The target is a resolvase/invertase-type recombinase catalytic domain-containing protein from Bacillus.

Target sequence: MIYGYVRKSSEIQKPMLLKNIEELNQAGAEKVYCEIASESSEEKQALNELIAGLKSGDEVYLLGFNHLSRNESEVKSILEEIKARGAETKVLTK

Starting nanobody, numbered sequentially along the chain: EVQLVESGGGLVQPGGSLTLSCAASGSISIFDEYAWYRQAPGKKRELVAGITIGGSANYMDSVKGRFTISRDNAKNSVYLQMNSLRAEDTAVYYCAAMLRKSEDFSIFYWGQGTLVTVSS

Predicted starting complex, target first:
């Protein structure tokens, strides 16, 4: 299955979030996990649930690695976890 | 696993009517929103109509007054009644549903599409 993931920092950006979800779907994502992570949020519930359900051969589409985390070490750790489940990550270029 | 399955597409003459259906198989939750999108050959997908859990509907301008979106929560289904069909309504129609998992977490689901052809 082809998944999409998108994270925004505030609910005020909801129109931009819908546009991003549509872009991921247009690119082939059949199911899109999205979340609004406030500045106080340390747990990405949508991302964690997406990863927990990944199976070998699945793909995760992103509009940018910054959706996973602002921290490069954390991005690498998340990408390794996705790979360990047999899935692949694709960053869509515009 | 939730799957959205569209049905009811087909060939129809201008001025005709069709009812599209979309059923959410494997769903145990009432979806917070449904929408219909369409994509004509060579064009980008566009939002046609949406409906909230409370039944409030919205439409793109070119279909307003001709199309009616409705939902049946007991059947986990959404419908699009299309009347006064025109050639420009020819497209693949996609069902979409949004499940709000929490205040800040939602999942969007998309169906495979059903073809509507309006031709004399």
């Amino acid at each position: 299955m082809i998944y999409g993931y998108v994270r925004k920092s505030s609910e005020i950006q909801k129109p931009m979030l819908l546009k991003n979800i549509e872009e991921l779907n247009q690119a082939g994502a059949e199911k899109v996990y999205c979340e609004i992570a406030s500045e106080s949020s340390e747990e990405k519930q949508a991302l964690n649930e997406l990863i927990a359900g990944l199976k070998s051969g699945d793909e995760v589409y992103l509009l940018g690695f910054n959706h996973l985390s602002r921290n490069e070490s954390e991005v690498k750790s998340i990408l390794e976890e996705i790979k360990a489940r047999g899935a692949e990550t694709k960053v869509l270029t515009k | 696993e939730v799957q959205l399955v569209e049905s009811g597409g087909g060939l129809v003459q201008p001025g005709g009517s069709l009812t599209l259906s979309c059923a959410a198989s494997g769903s145990i939750s009432i979806f917070d929103e449904y929408a219909w999108y369409r994509q004509a050959p060579g064009k980008k997908r566009e939002l046609v109509a949406g409906i909230t859990i409370g039944g409030s509907a919205n439409y793109m301008d070119s279909v307003k007054g001709r199309f009616t979106i409705s939902r049946d929560n007991a059947k986990n289904s959404v419908y699009l009644q299309m009347n006064s069909l025109r050639a420009e309504d020819t497209a693949v129609y996609y069902c979409a549903a949004m499940l709000r998992k929490s205040e800040d977490f939602s999942i969007f689901y998309w169906g495979q599409g059903t073809l509507v052809t309006v031709s004399s």

All structures and binding effects described here are predicted by computation, and none has been measured.

## Variant 1: F105I

Under F105I, the binder's predicted affinity falls sharply. In the starting design, which remains the incumbent, this CDR3 phenylalanine rests against target residues Y33, Q45, A46 and E49, spanning a strand and a helix. With isoleucine, no reliable binding arrangement emerges. The smaller, branched side chain probably cannot cover the surface that the flat ring does.

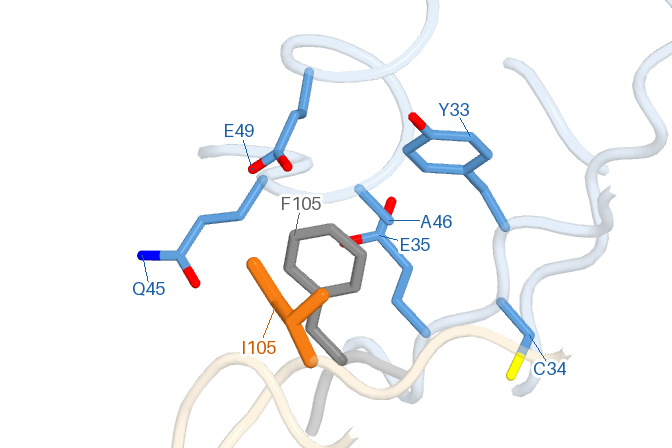
F105I is overlaid on the earlier pose, with the old side chain gray, the new one orange, and target residues including Y33, Q45, A46 and E49 blue. Only one of the repeated predictions is pictured each time, with dashes for its possible hydrogen bonds; the discussion ignores those that don't recur across predictions.

## Variant 2: I107Q

I107Q is a large predicted loss for binding. The CDR3 isoleucine lies against K31 and Y33 on a target strand, whereas the glutamine variant cannot be placed with confidence. A polar amide is plausibly a poor partner for the tyrosine ring and the hydrocarbon stem of the lysine.

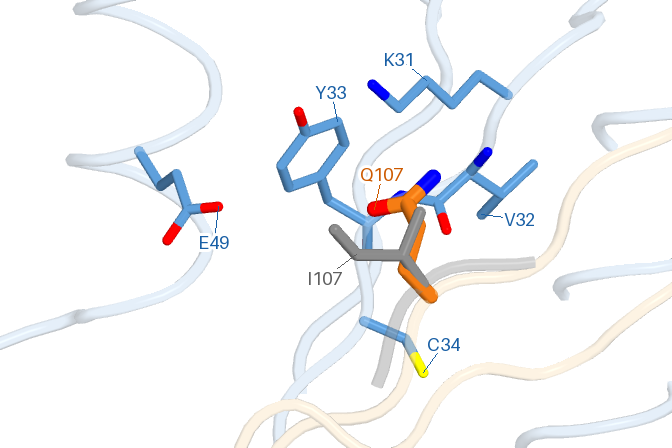
I107Q is overlaid on the earlier pose beside target K31, V32, Y33, C34 and E49.

## Variant 3: E103R

Relative to the incumbent, E103R yields a roughly equivalent binder in the prediction, and it is not kept. The CDR3 glutamate has no consistent target contact, while arginine forms a salt bridge with target E11. The cost of desolvating and ordering a flexible side chain may offset the new attraction.

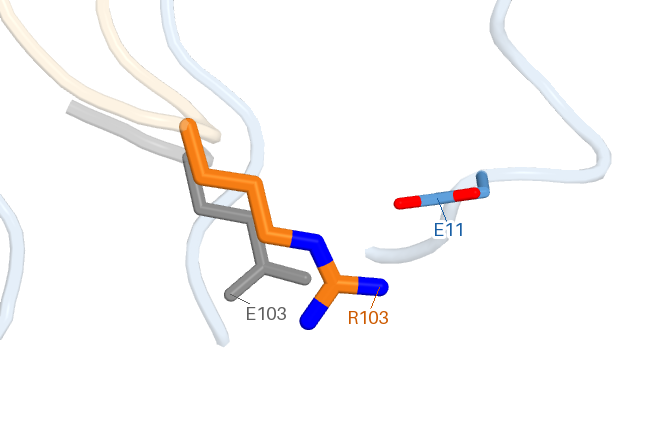
E103R is shown with target E11.

## Variant 4: R100Y

Bearing R100Y, the binder is expected to bind the target far less strongly. This CDR3 arginine sits near the similarly positive target K14, and tyrosine removes that apparent repulsion without establishing a contact of its own. The contacts do not explain the loss, although arginine might help to shape the loop.

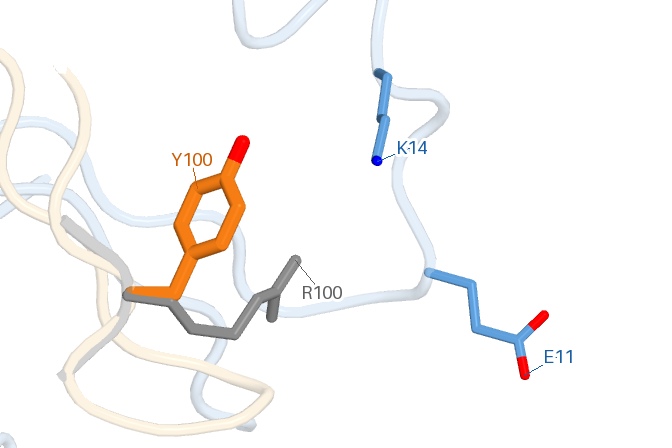
R100Y is shown with target E11 and K14.

## Variant 5: A57T and D104R

Modeled together, A57T and D104R appear to enhance binding, and both enter the new incumbent. Binder position 57, in CDR2, has no stable target contact before or after. In CDR3, D104 places a negative charge near target E11, and arginine turns this pairing into a salt bridge while preserving the packing and backbone hydrogen bond with target I36. Replacing repulsion with attraction is a plausible explanation, but neither edit is tested alone, so the credit belongs to the pair.

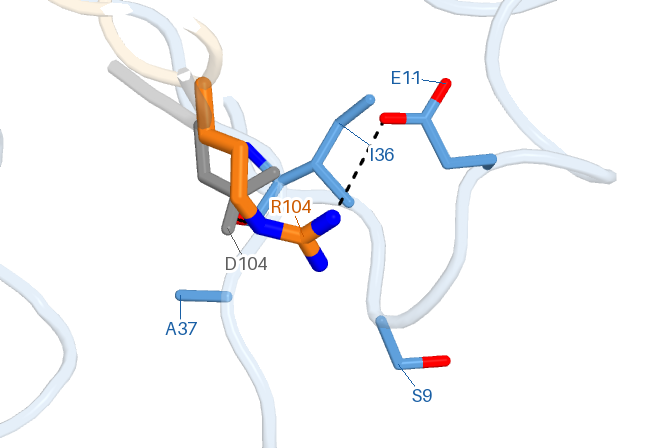
D104R is shown with target S9, E11, I36 and A37.

## Variant 6: S106V

Under S106V, the computed affinity hardly moves, and the incumbent stands. This CDR3 position keeps its backbone hydrogen bond to target C34, and valine adds packing against target I12 and C34. Elsewhere, binder A35 and L47 meet target M16 and L17, respectively, and binder Y37 shifts its hydrogen bond from target E22 to the M16 backbone. Binder R45 loses its backbone hydrogen bond to target Q26, and binder F108 leaves target C34. These gains and losses seem to cancel.

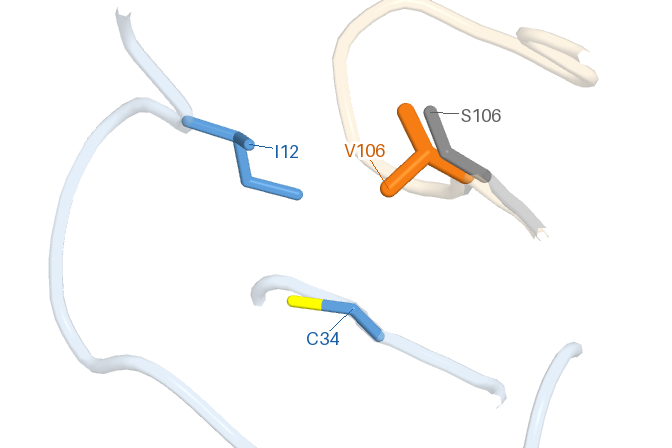
S106V is shown with target I12 and C34.

## Variant 7: I107D

I107D is predicted to be a severe loss for binding. Isoleucine nestles against target K31 and Y33, but aspartate leaves the complex without a dependable geometry. Although a carboxylate could in principle pair with the lysine, this result and that of I107Q suggest that the site needs nonpolar packing.

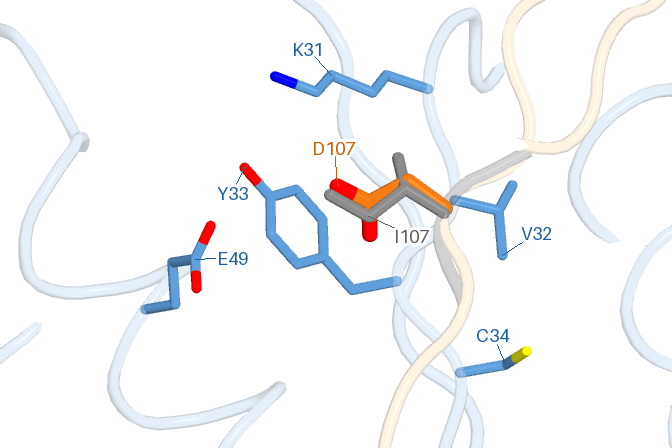
I107D is overlaid on the earlier pose beside target K31, V32, Y33, C34 and E49.

## Variant 8: S106V and Y109K

Relative to the incumbent, S106V with Y109K makes a much poorer predicted binder. In the incumbent's CDR3, S106 bonds to the backbone of target C34 and Y109 leans on target K31, while the variant's placement is uncertain. Because S106V alone is about neutral, suspicion falls on Y109K, which would replace an aromatic surface with a positive charge beside a target lysine. An effect specific to the combination remains possible.

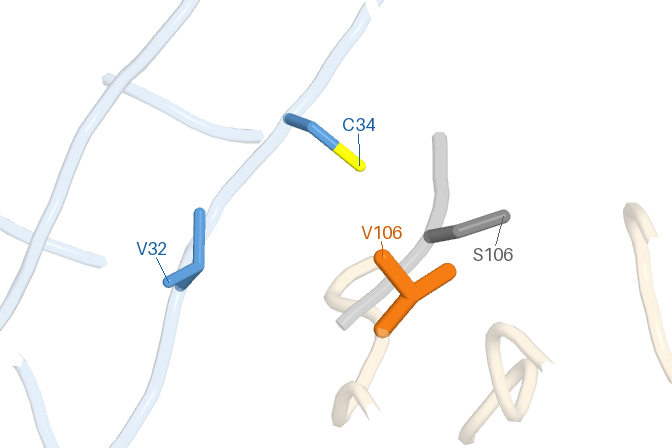
S106V is shown with target V32 and C34.

## Variant 9: S102R

Bearing S102R, the binder is predicted to bind much less strongly. The CDR3 serine only grazes target Q45. Arginine gains a salt bridge with target E49, while binder R45 loses its backbone hydrogen bond to target Q26. This exchange does not readily account for so large a decline. One possibility is that arginine crowds a site already in use, since binder K101 and F105 engage E49 in the starting design.

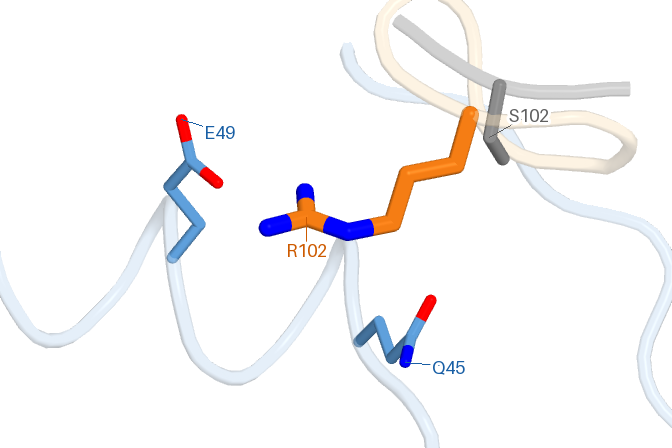
S102R is shown with target Q45 and E49.

## Variant 10: I107L

When I107L is modeled, it appears to impair binding. Leucine touches the same target residues as isoleucine, K31 and Y33, and its penalty is milder than those of the polar replacements. As the two side chains are isomers, shape is the likely difference. Isoleucine branches at the β-carbon, which favors an extended backbone and may suit a stretch of CDR3 that pairs with a target strand.

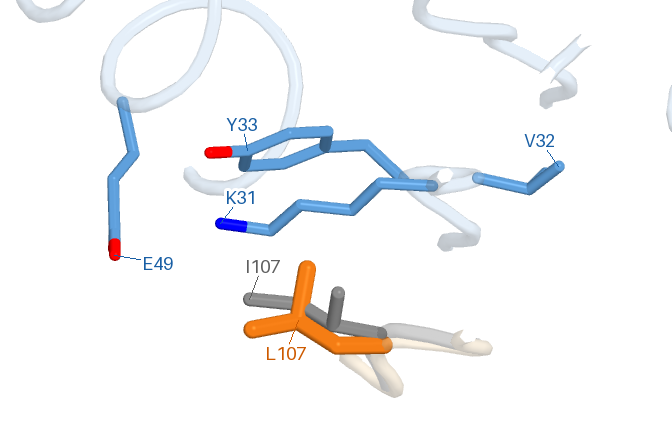
I107L is shown with target K31, V32, Y33 and E49.

## Variant 11: I107V

Under I107V, the predicted affinity rises, and the edit joins A57T and D104R in the incumbent. Valine retains the contacts with target K31 and Y33, so no new partner explains the gain. It is nonpolar and β-branched like isoleucine but one carbon smaller, and may preserve the extended backbone while fitting more comfortably against the target.

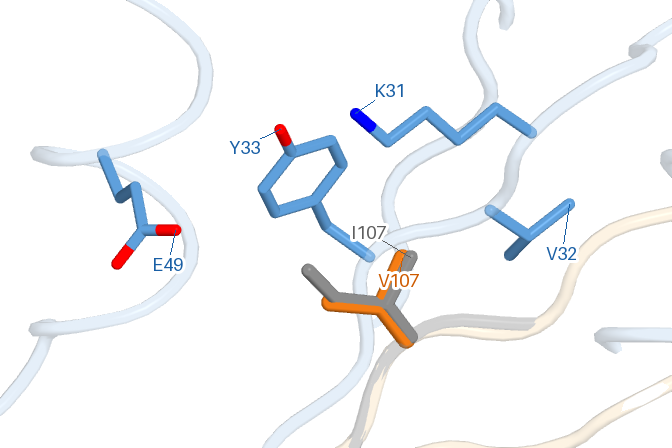
I107V is shown with target K31, V32, Y33 and E49.

## Variant 12: F108L

F108L is a major loss for modeled binding. In the incumbent, this CDR3 ring contacts target I21 and C34, between a helix and a strand, and its backbone hydrogen-bonds to that of target V32. No trustworthy complex is obtained with leucine. Hydrophobicity alone therefore seems insufficient, and the reach or flatness of the ring probably matters.

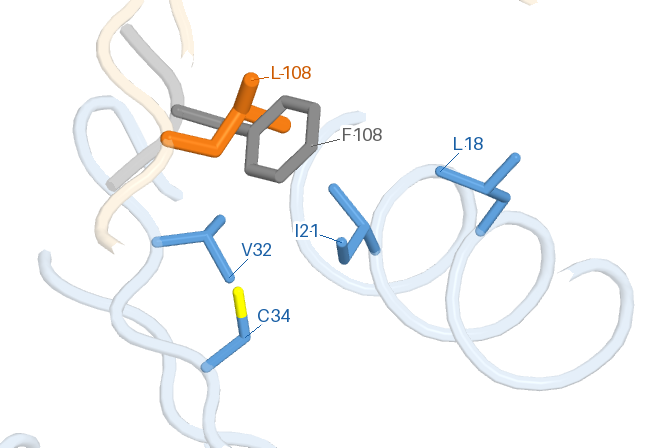
F108L is shown with target L18, I21, V32 and C34.

## Variant 13: R104W and F105H

Compared with the incumbent, R104W and F105H together give a far poorer binder in the prediction. Beforehand, R104 engages target E11 and I36, and F105 covers target Y33, Q45, A46 and E49. Afterward, the binding mode is unresolved. Tryptophan cannot form the salt bridge, and histidine is smaller and more polar than phenylalanine, so either edit or both could be responsible.

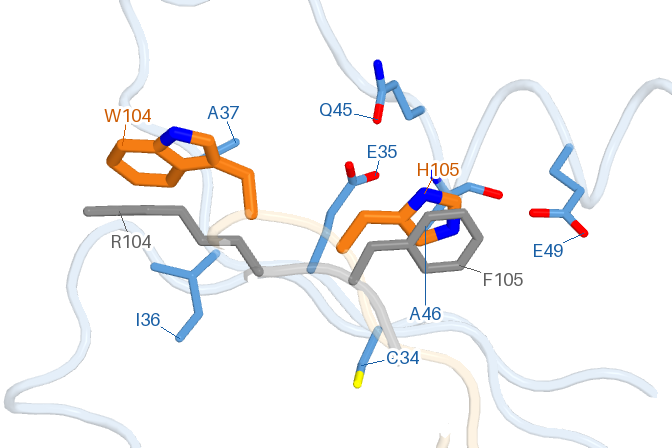
R104W and F105H are shown with target residues including I36, Q45, A46 and E49.

## Variant 14: N58D

Carrying N58D, the binder is expected to hold the target less strongly. Neither asparagine nor aspartate at this CDR2 position makes a persistent target contact, so the contacts leave the result unexplained. The added negative charge may act indirectly, through loop conformation or longer-range repulsion from acidic target residues.

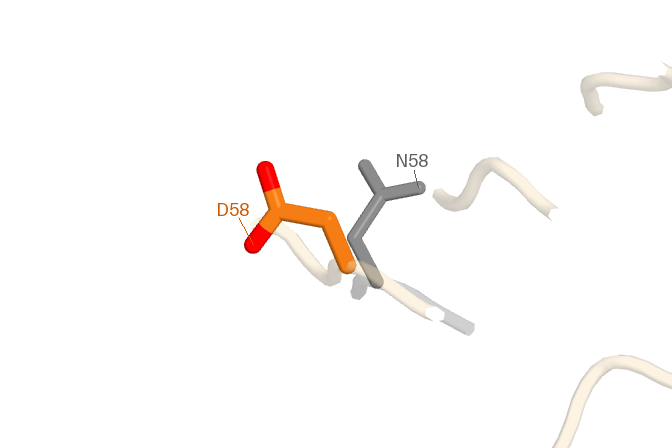
N58D is shown, with no target residue near enough to be drawn.

## Variant 15: F105L and F108T

Modeled as a pair, F105L and F108T appear to impair binding severely. The edits remove both the ring that meets target Y33, Q45, A46 and E49 and the ring that meets target I21 and C34, and no convincing bound arrangement remains. Their effects cannot be separated, but the outcome agrees with the earlier losses on removing either ring alone.

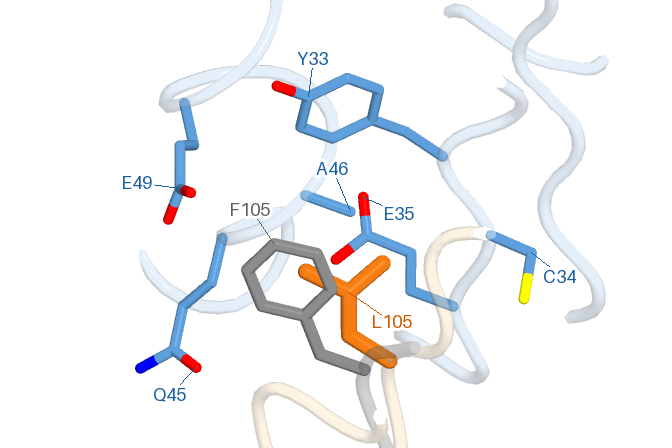
F105L is overlaid on the earlier pose beside target residues including Y33, Q45, A46 and E49.

## Variant 16: R104K and Y109W

Under R104K and Y109W, the computed affinity declines. Lysine keeps the packing and backbone hydrogen bond with target I36 but lacks the salt bridge to target E11, perhaps because it is shorter than arginine. Tryptophan, like the tyrosine it replaces, lies against target K31. Binder F108 also gains contact with target L18, and binder R45 loses its backbone hydrogen bond to target Q26. The missing salt bridge is a reasonable suspect, though the bulkier ring could also contribute.

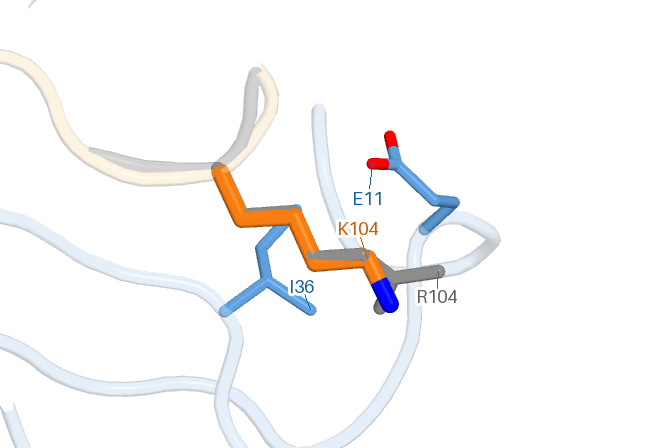
R104K is shown with target E11 and I36.

## Variant 17: E33W

E33W is a predicted gain for binding and is carried into the incumbent. This CDR1 position has no sustained target contact as either glutamate or tryptophan, so direct contacts do not explain the improvement. Removing a negative charge may ease the approach to an acidic surface, or the large ring may support the binder's own loops.

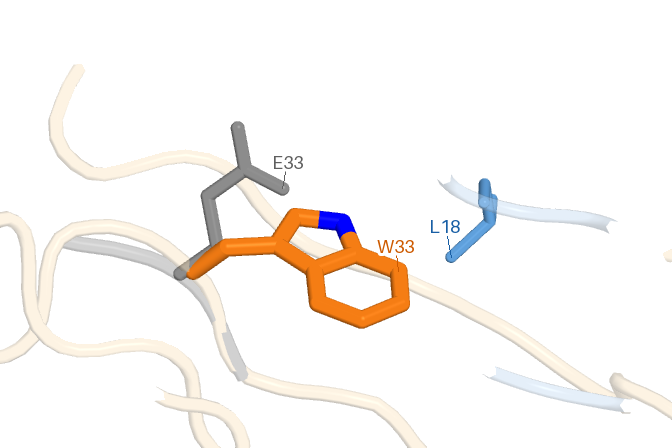
E33W is shown with target L18.

## Variant 18: F108Y

Relative to the incumbent, F108Y produces an essentially equivalent predicted binder and is not adopted. Like phenylalanine in the incumbent, tyrosine contacts target L18, I21 and C34 and maintains the backbone hydrogen bond with target V32. Set beside F108L, this suggests that the aromatic ring is the important feature and that the hydroxyl is merely tolerated.

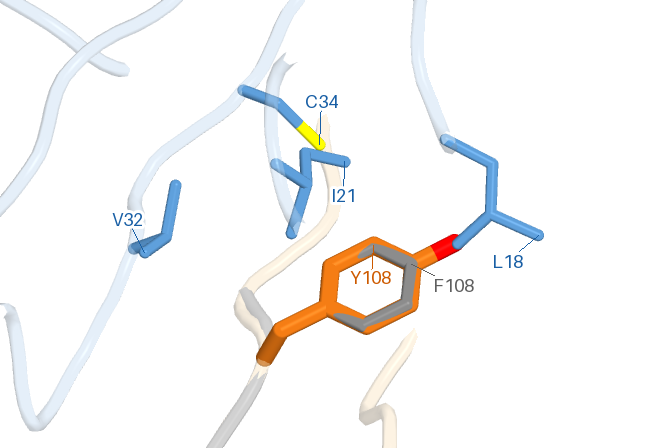
F108Y is shown with target L18, I21, V32 and C34.

## The design and the target's preferences

The best design overall carries E33W, A57T, D104R and I107V. It is predicted to bind far better than the starting nanobody, and its interface is modeled with confidence.

Final sequence: EVQLVESGGGLVQPGGSLTLSCAASGSISIFDWYAWYRQAPGKKRELVAGITIGGSTNYMDSVKGRFTISRDNAKNSVYLQMNSLRAEDTAVYYCAAMLRKSERFSVFYWGQGTLVTVSS

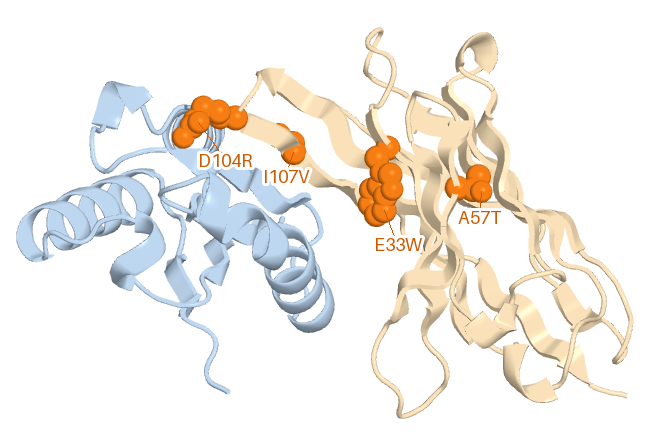
The whole final complex is shown with the target pale blue, the binder pale orange, and the side chains that differ from the start as orange spheres.

The predictions favor a binder whose CDR3 runs alongside the target's strand, with binder residues 104, 106, 108 and the adjoining framework W110 making backbone hydrogen bonds to target I36, C34, V32 and E30, respectively. Binder K101 adds a salt bridge to target E49. From the binder's framework, Y37 hydrogen-bonds to target E22, R45 to target N25 and Q26, and Q112 to target E30.

Along CDR3, the favored side chains are phenylalanine at 105, a compact, nonpolar, β-branched valine at 107, and phenylalanine or tyrosine at 108, while 106 accepts serine or valine. Arginine at 104, facing target E11, and tyrosine at 109, against target K31, are also preferred, although their support comes from paired edits, as does that for threonine at 57. Tryptophan at binder position 33 is favored for reasons the contacts do not reveal.

The predictions argue against removing the rings at binder positions 105 and 108, placing leucine or a polar residue at 107, and probably placing lysine at 109. They also disfavor R100Y, S102R and N58D. An added salt bridge or a relieved repulsion is thus no guarantee of better predicted binding, and the most consistent preference is for well-fitted aromatic and nonpolar side chains along the paired strand.